A nanobody against an antibiotic biosynthesis monooxygenase

The target is an antibiotic biosynthesis monooxygenase from Actinomycetota, possibly just one domain of it.

Target sequence: MSLVVVAHIRAKEGQEAALEEALSALVLASHDEEGCIAYALHRNVEDPRDFSTVEQWASPEAIGAHFETDHLQAVLARAEELLDGAPDIRTYAAIPVGGEKGAL

Starting nanobody, numbered sequentially along the chain: QVQLQESGGGLVQAGGSLRLSCAASGSKLSHLTMGWYRQAPGKQRELVAVIFYGLTEYADSVKGRFTISRDNAKNTVYLQMDSLRPEDTAVYYCNAEDLVRGNPQYWGQGTQVTVSS

Co-folded model of the target and the binder:
């Protein structure tokens, strides 16, 4: 059973475009990771400073490996420049309901 | 499972300094959000400082006096406490939130800081 990670990331005022660019590059690089099943970037429809990722990973070990990658570390090294506070990162296991439409 | 060991507490005169340490084991700091909380007698535990990579946040009461930092090689987080005041007297607790394992929180045993006037 795969794991789902939901992250909420808030840009510093004026850094919205830079953060989007950095997160977009992160998404593309993350797709190449062995344990990455899905990695998708979203922006709040009302607030351009609010982003989210919804990610699917094969195992907790894959998530741990993701935290060690150069591509994630490069974004985190710019956190003081780009982010308004720490991201909210949470990990979930699926509760399968409703067949295909309840699955990611 | 994450285990946390605090050290560095003690008795100090007002205006003095202390440095608290929190050594983590069972996970890497790169997987954790780390923080310091304190609890004074008769009060609820309150946030003092939190660190996630280069991002830090502080309670208003300690801004400019306390500094949280981390050393990934030693898997240790520090709280440098300067310009200490009697109202800083409390048990200080290290906290870790494990981002890889569904956000469980772990706490150290606490270390007493007593600031005399």
């Amino acid at each position: 059973m795969s794991l789902v990670v939901v992250a909420h990331i808030r840009a510093k005022e004026g850094q919205e475009a830079a953060l989007e660019e950095a997160l977009s590059a992160l998404v593309l690089a993350s797709h190449d990771e062995e344990g990455c099943i899905a990695y998708a970037l979203h922006r709040n429809v009302e607030d351009p400073r609010d982003f989210s990722t919804v990610e699917q990973w094969a195992s907790p070990e894959a998530i741990g490996a993701h935290f060690e990658t150069d591509h994630l570390q490069a974004v985190l090294a710019r956190a003081e420049e780009l982010l308004d506070g720490a991201p909210d990162i949470r990990t979930y296991a699926a509760i399968p309901v409703g067949g295909e439409k309840g699955a990611l | 499972q994450v285990q946390l060991q605090e050290s560095g507490g003690g008795l100090v005169q007002a205006g003095g300094s202390l440095r608290l340490s929190c050594a983590a084991s069972g996970s890497k700091l790169s997987h954790l959000t780390m923080g310091w909380y304190r609890q004074a007698p008769g009060k609820q535990r309150e946030l003092v400082a939190v660190i996630f990579y280069g991002l830090t946040e502080y309670a208003d009461s300690v801004k400019g006096r306390f500094t949280i930092s981390r050393d990934n090689a030693k898997n240790t987080v520090y709280l440098q406490m300067d310009s200490l005041r009697p109202e800083d007297t409390a048990v200080y607790y290290c906290n870790a939130e494990d981002l890889v394992r569904g956000n469980p929180q772990y706490w150290g045993q606490g270390t007493q800081v007593t600031v005399s006037s």

Every structure and change in binding described here is a computed prediction, and none has been measured.

1. The nanobody's L55, in CDR2, rests against the target's A79, E80, L83 and A86, so what does L55F do? It ranks about level with the start, which remains the working design. The ring keeps A79, L83 and A86, and trades E80 for G85 and P87. This largely nonpolar patch seems to accept a bigger hydrophobic group without rewarding it.

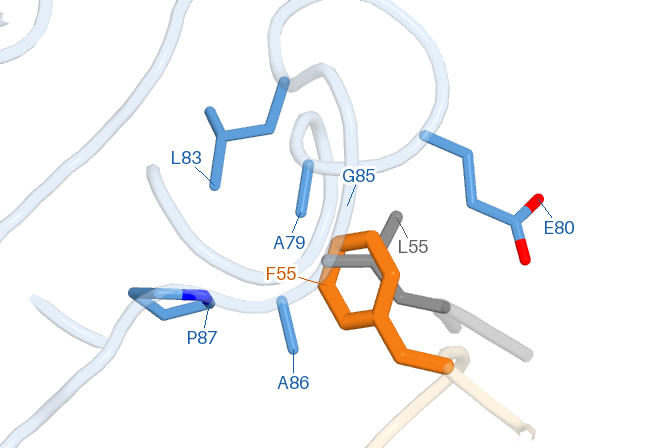
L55F beside the target's A79, L83, A86 and P87, with the old side chain in gray, the new one in orange and target residues in blue. These views use one predicted model apiece and draw its polar contacts as dashes; the description keeps to bonds found in a majority of the models.

2. What if the same leucine gives way to proline, in L55P? The variant ranks far lower. P55 touches the target's A79, L83 and G85 but loses E80 and A86. The binder's E57 picks up G85, while its H31 loses a hydrogen bond to the target's G64 backbone. Proline has less reach and restricts the backbone, which probably distorts the loop's fit.

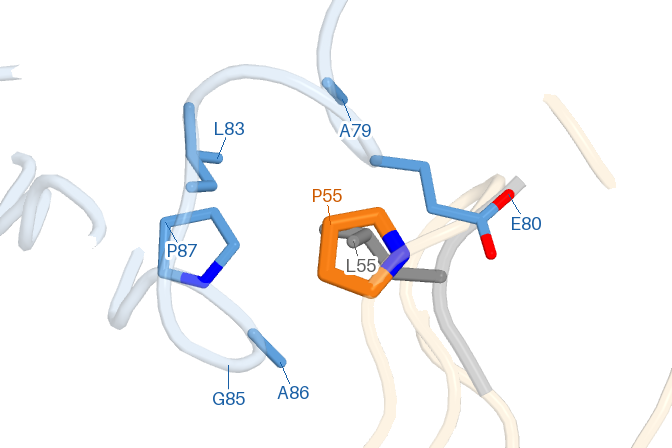
L55P with the target's A79, E80, L83, G85 and A86.

3. With the target's acidic E80 among that leucine's neighbors, how does L55K fare? It comes out behind in the prediction. The lysine forms a salt bridge with E80, hydrogen-bonds to the L83 backbone and touches A79 and G85, but it also lies near the target's positive K12. Repulsion and poorer hydrophobic packing plausibly outweigh the new bonds.

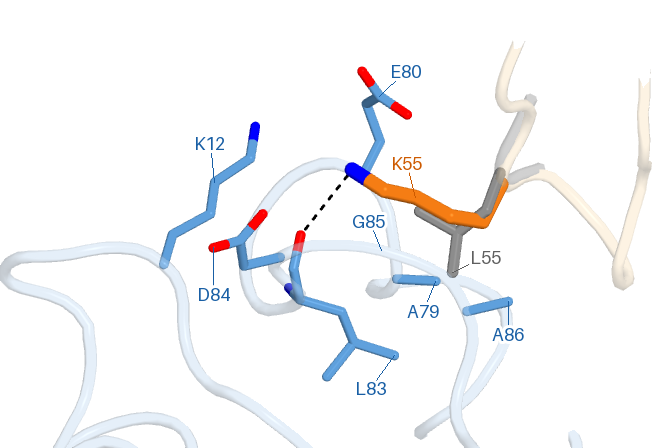
L55K with the target's K12, A79, E80 and L83.

4. What happens when H31R, Y53T, L55F and N103D come together? Besides the leucine, these replace H31, which touches the target's G64, F67 and E68; Y53, which meets Q73 and L76; and N103, which lies against R90 and hydrogen-bonds to the backbone of I89 and T91. The predicted effect is strongly negative, and no reliable binding arrangement emerges. L55F was tolerated alone, so suspicion falls on the other mutations or their combination.

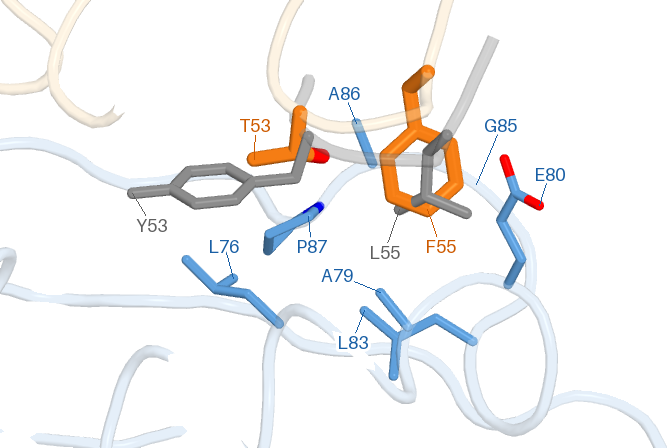
L55F and Y53T near the target's L76, A79, L83 and A86.

5. The binder's Y53 hydrogen-bonds to the target's Q73 and leans on Q73 and L76, so where does Y53S lead? It ranks higher and becomes the working design. The serine hydrogen-bonds to the target's F67 backbone. The binder's R70 gains a salt bridge with the target's E68, S30 swaps its hydrogen bond to E68 for packing, and H31 lets go of G64. A smaller side chain may let CDR2 settle more comfortably against the helical surface.

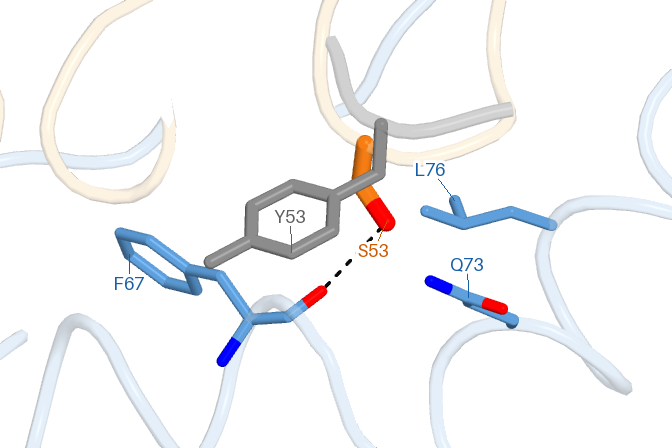
Y53S in superimposed designs, with the target's F67, Q73 and L76.

6. In CDR3, L99 touches the target's F67 and hydrogen-bonds through its backbone to T91, so what comes of L99I? This mutation is predicted to destabilize the complex. Isoleucine keeps those contacts and adds the target's I89, and the binder's K28 and H31 gain interactions. However, the binder's F52 leaves the target's L76, and S53 loses its bond to F67. The local gain may come at the expense of CDR2.

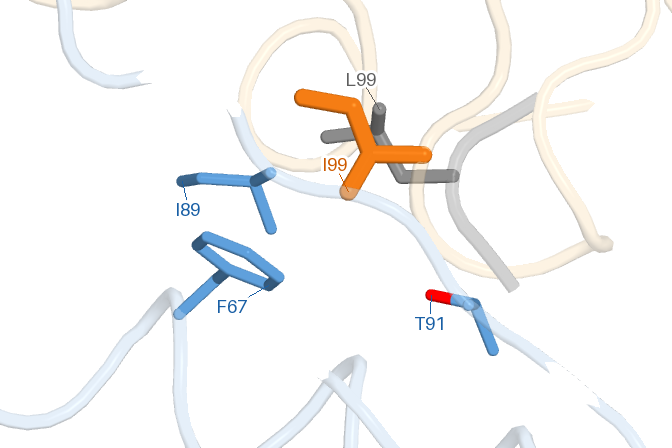
L99I with the target's F67, I89 and T91.

7. The binder's E57 hydrogen-bonds to the backbone of the target's A86, so how does E57L compare? The prediction is essentially unchanged, and E57 stays. Leucine lies against the target's G85 and A86, apparently making an even exchange of a polar bond for nonpolar contact.

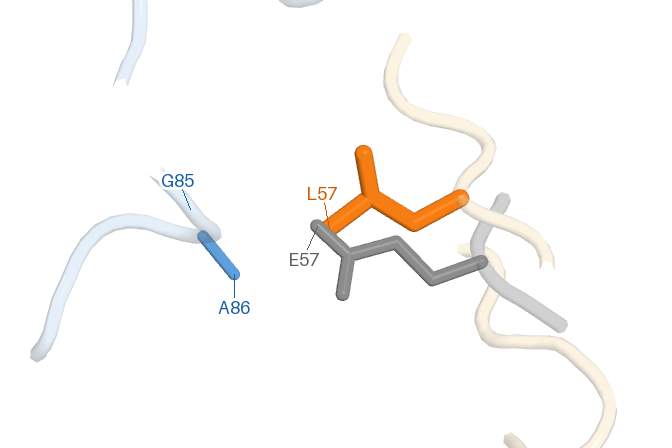
E57L with the target's G85 and A86.

8. What do F52D, S53R, L55K and V100G do as a set? In the working design, F52 sits against the target's F67, L76 and I89, S53 bonds to the F67 backbone, L55 touches A86, and V100 meets P60 and I63. The variant falls far behind in the prediction and has no dependable placement on the target. Adding charges while stripping hydrophobic side chains probably suits this surface poorly, though no single mutation can be blamed.

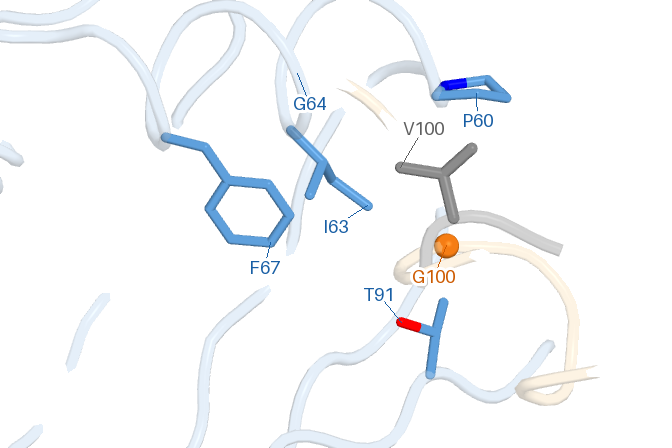
V100G in superimposed designs, with the target's P60, I63, G64 and F67.

9. What about V100P, replacing the valine that rests on the target's P60 and I63? It ranks much lower, and the model cannot place the nanobody with confidence. Proline's backbone constraint may be awkward for CDR3 in this particular sequence, but there are no trustworthy contacts to check that against.

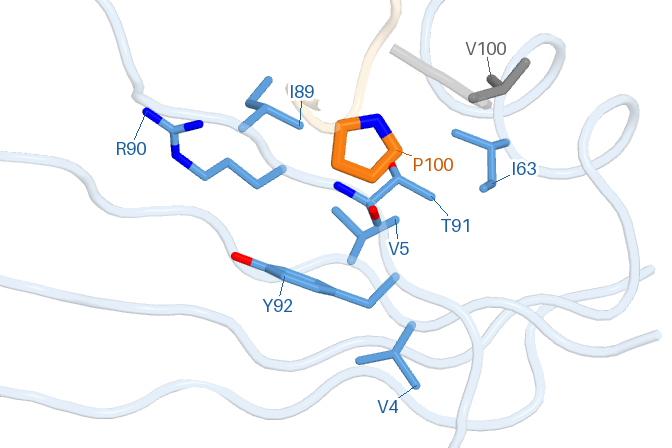
V100P in superimposed designs, with the target's I63, I89, R90 and T91.

10. The binder's G54 only grazes the target's L76, so what follows from G54V? The predicted effect is positive, and the valine joins S53 in the working design. V54 packs against the target's Q73 and L76, S53 adds a hydrogen bond to Q73, and the binder's H31 reaches the target's P60. Valine likely fills space beside the helix that glycine left empty.

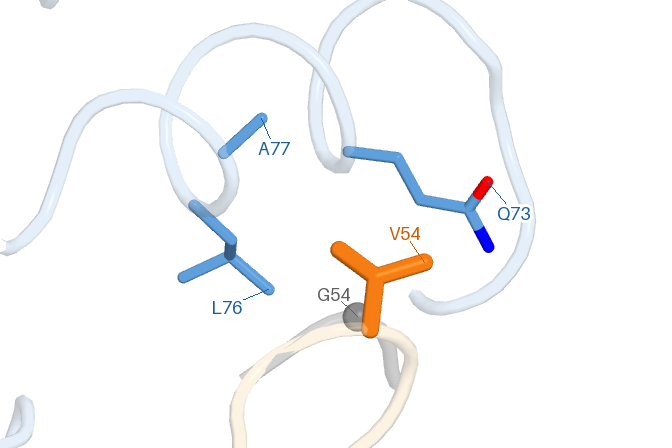
G54V with the target's Q73, L76 and A77.

11. The binder's R101 has no lasting contact with the target, so what is the effect of R101Y? The mutation is predicted to destabilize the complex substantially. Tyrosine lands on the target's P60, while the binder's H31 moves from P60 to G64. The binder's K28 pairs with the target's E68, but S30 leaves E68 and S53 loses its F67 bond. The ring may displace H31, and removing a positive charge near the target's E61 could also be costly.

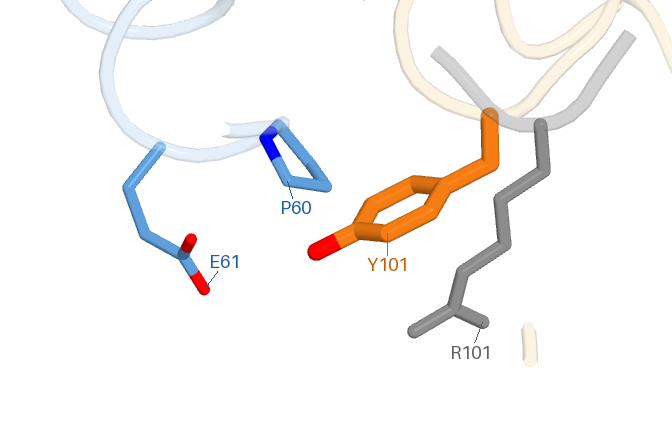
R101Y with the target's P60 and E61.

12. How does the combination of S53Y, L55I, V100S and G102R turn out? Beforehand, S53 bonds to the target's F67 and Q73, L55 touches L76 and A86, V100 touches P60 and I63, and G102 just brushes T91. The variant ranks far lower, with no credible docked structure. Restoring the tyrosine undoes an earlier gain, and serine at 100 gives up hydrophobic surface, but their shares of the loss cannot be separated from the rest.

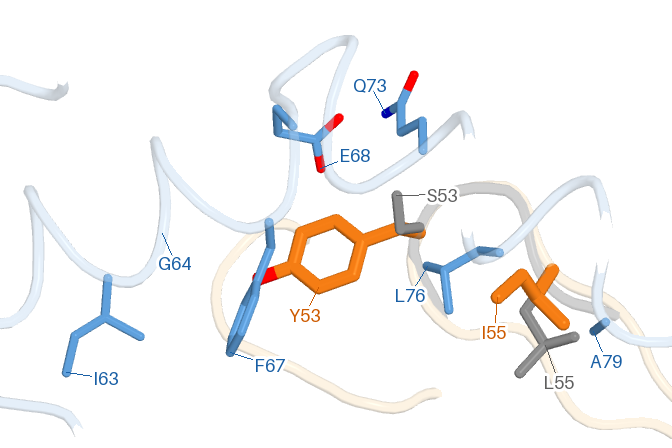
L55I and S53Y in superimposed designs, with the target's F67, Q73, L76 and A79.

13. And what of V54F, L55Y, V100E and G102N? V54 lies on the target's Q73 and L76, and the other positions start with the contacts just described. The predicted effect is heavily negative, and the binding geometry is again uncertain. Adjacent aromatic rings may crowd CDR2, and glutamate seems ill suited to the target's nonpolar P60 and I63, though neither idea is tested separately.

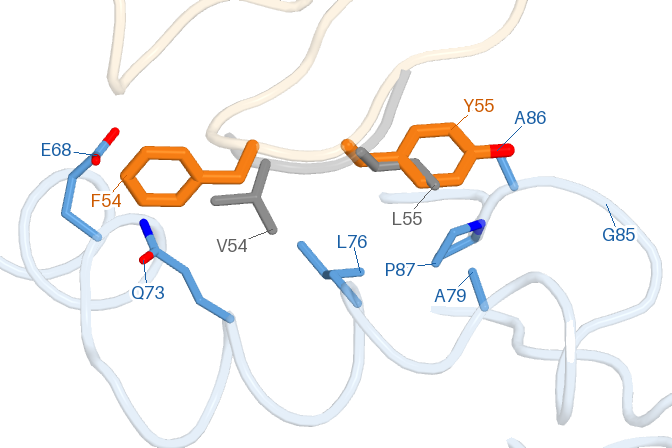
L55Y and V54F in superimposed designs, with the target's Q73, L76, A79 and A86.

14. With V54 now present, and L99 still on the target's F67 and bonded to T91, what does L99I do? It comes out far behind in the prediction. Isoleucine again adds the target's I89, and the binder's R101 forms a salt bridge with the target's E61. Yet S53 loses its F67 bond, V54 leaves Q73, and H31 shifts from P60 to G64. As in round 6, a subtle change in CDR3 appears to unsettle CDR2.

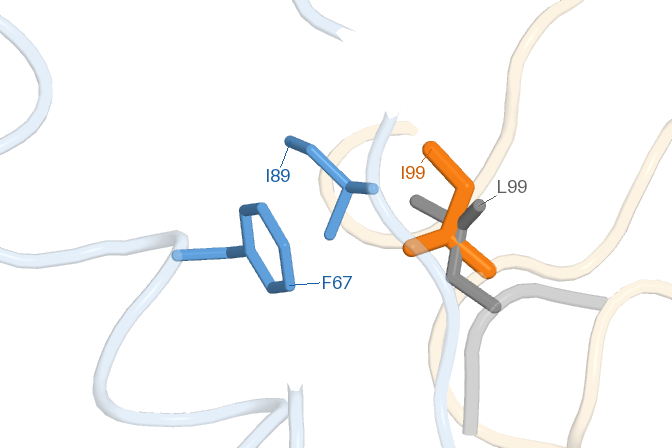
L99I with the target's F67 and I89.

15. Starting from those same leucine contacts, how does L99R rank? It ranks far below the working design. Arginine keeps the target's F67 and T91, packs against I89 and hydrogen-bonds to its backbone, while the binder's H31 loses the target's P60. The contacts alone do not explain so large a drop, but burying a charge among hydrophobic side chains could.

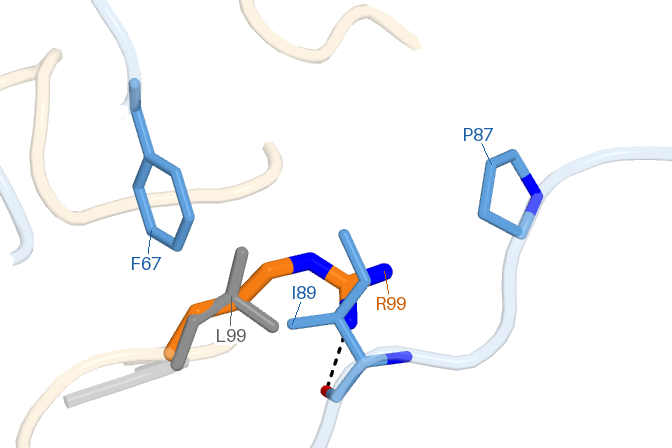
L99R with the target's F67, P87 and I89.

16. The binder's G102 makes only glancing contact with the target's T91, so what does G102I bring? The predicted effect is large and negative. Isoleucine does pack on T91, but the nanobody shifts its position. Its K28, L55 and V100 gain contacts, while S30, H31 and S53 lose their holds on the target's E68, P60 and F67, respectively. Glycine's small size or flexibility probably matters at this point in the loop.

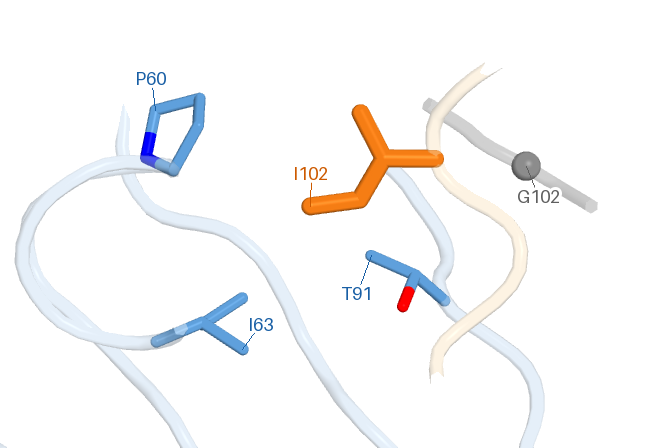
G102I with the target's P60, I63 and T91.

17. What happens when the valine against the target's P60 and I63 is lengthened by V100L? The variant trails by a wide margin in the prediction. Leucine keeps I63 and reaches G64 and F67, but leaves P60. The binder's H31 also leaves P60 for other contacts, S30 loses E68, and F52 loses L76. The site seems sensitive to shape, so hydrophobicity alone is not enough.

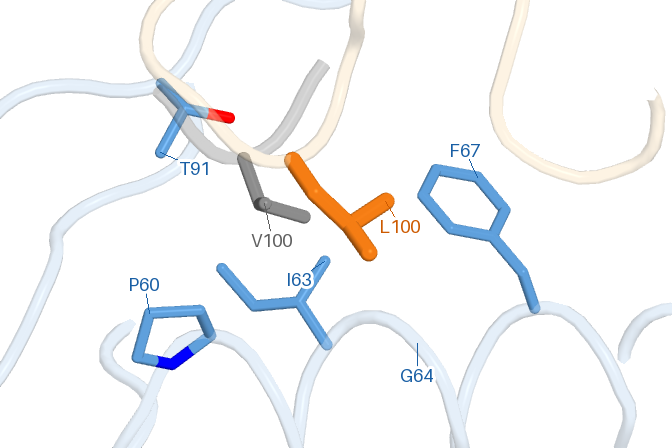
V100L with the target's P60, I63, G64 and F67.

18. What do S30Q, T33V, L99I and V100P do together? S30 touches the target's G64 and E68, T33 has no persistent target contact, L99 meets F67 and T91, and V100 rests on P60 and I63. The set is predicted to stabilize the complex and becomes the working design. Q30 packs on E68, I99 adds I89, P100 adds F67, and V33 still makes no steady contact. The binder's K28 forms a salt bridge with the target's E68 and H31 moves from P60 to G64, while S53 loses its hydrogen bonds. L99I and V100P each ranked lower alone, so their effects evidently depend on the surrounding sequence. Perhaps the changes reshape the loops jointly, but none can take the credit by itself.

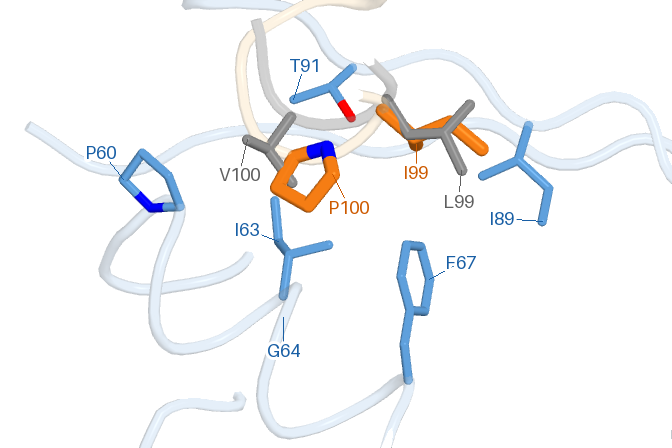
V100P and L99I with the target's P60, I63, F67, I89 and T91.

The design from round 18 is the best overall and ranks far higher than the start in the prediction, with a confidently modelled interface. It carries S30Q, T33V, Y53S, G54V, L99I and V100P.

Final sequence: QVQLQESGGGLVQAGGSLRLSCAASGSKLQHLVMGWYRQAPGKQRELVAVIFSVLTEYADSVKGRFTISRDNAKNTVYLQMDSLRPEDTAVYYCNAEDIPRGNPQYWGQGTQVTVSS

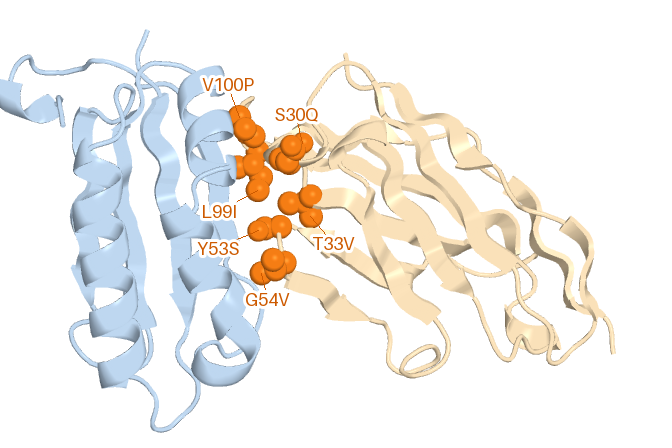
The final complex, with the target in pale blue, the nanobody in pale orange and side chains that differ from the start as orange spheres.

What does this target want from a binder? The predictions favor a close hydrophobic fit around its F67. The binder's F52 spans the target's F67, L76 and I89, while I99 and P100 cover F67, I89, P60 and I63. In CDR2, they favor serine over tyrosine at 53, valine over glycine at 54, and a hydrophobic side chain at 55, where phenylalanine did about as well as leucine when tried. V54 and L55 cover the target's L76, A77 and A79.

Polar contacts surround this core. The binder's K28 and R101 pair with the target's acidic E68 and E61, H31 hydrogen-bonds to G64 and E68, and Q30 lies against E68. N103 and the backbone of residue 99 hydrogen-bond to the target strand that carries I89 and T91. Most of these polar positions were never varied alone, so their importance is inferred from the modelled structure.

The predictions disfavor lysine or proline at binder position 55, arginine at 99, leucine at 100, tyrosine at 101 and isoleucine in place of G102. Isoleucine at 99 and proline at 100 are favored only in combination with Q30 and V33. An added contact is best judged by what happens across the whole interface, because a local gain here often comes with a loss in another loop.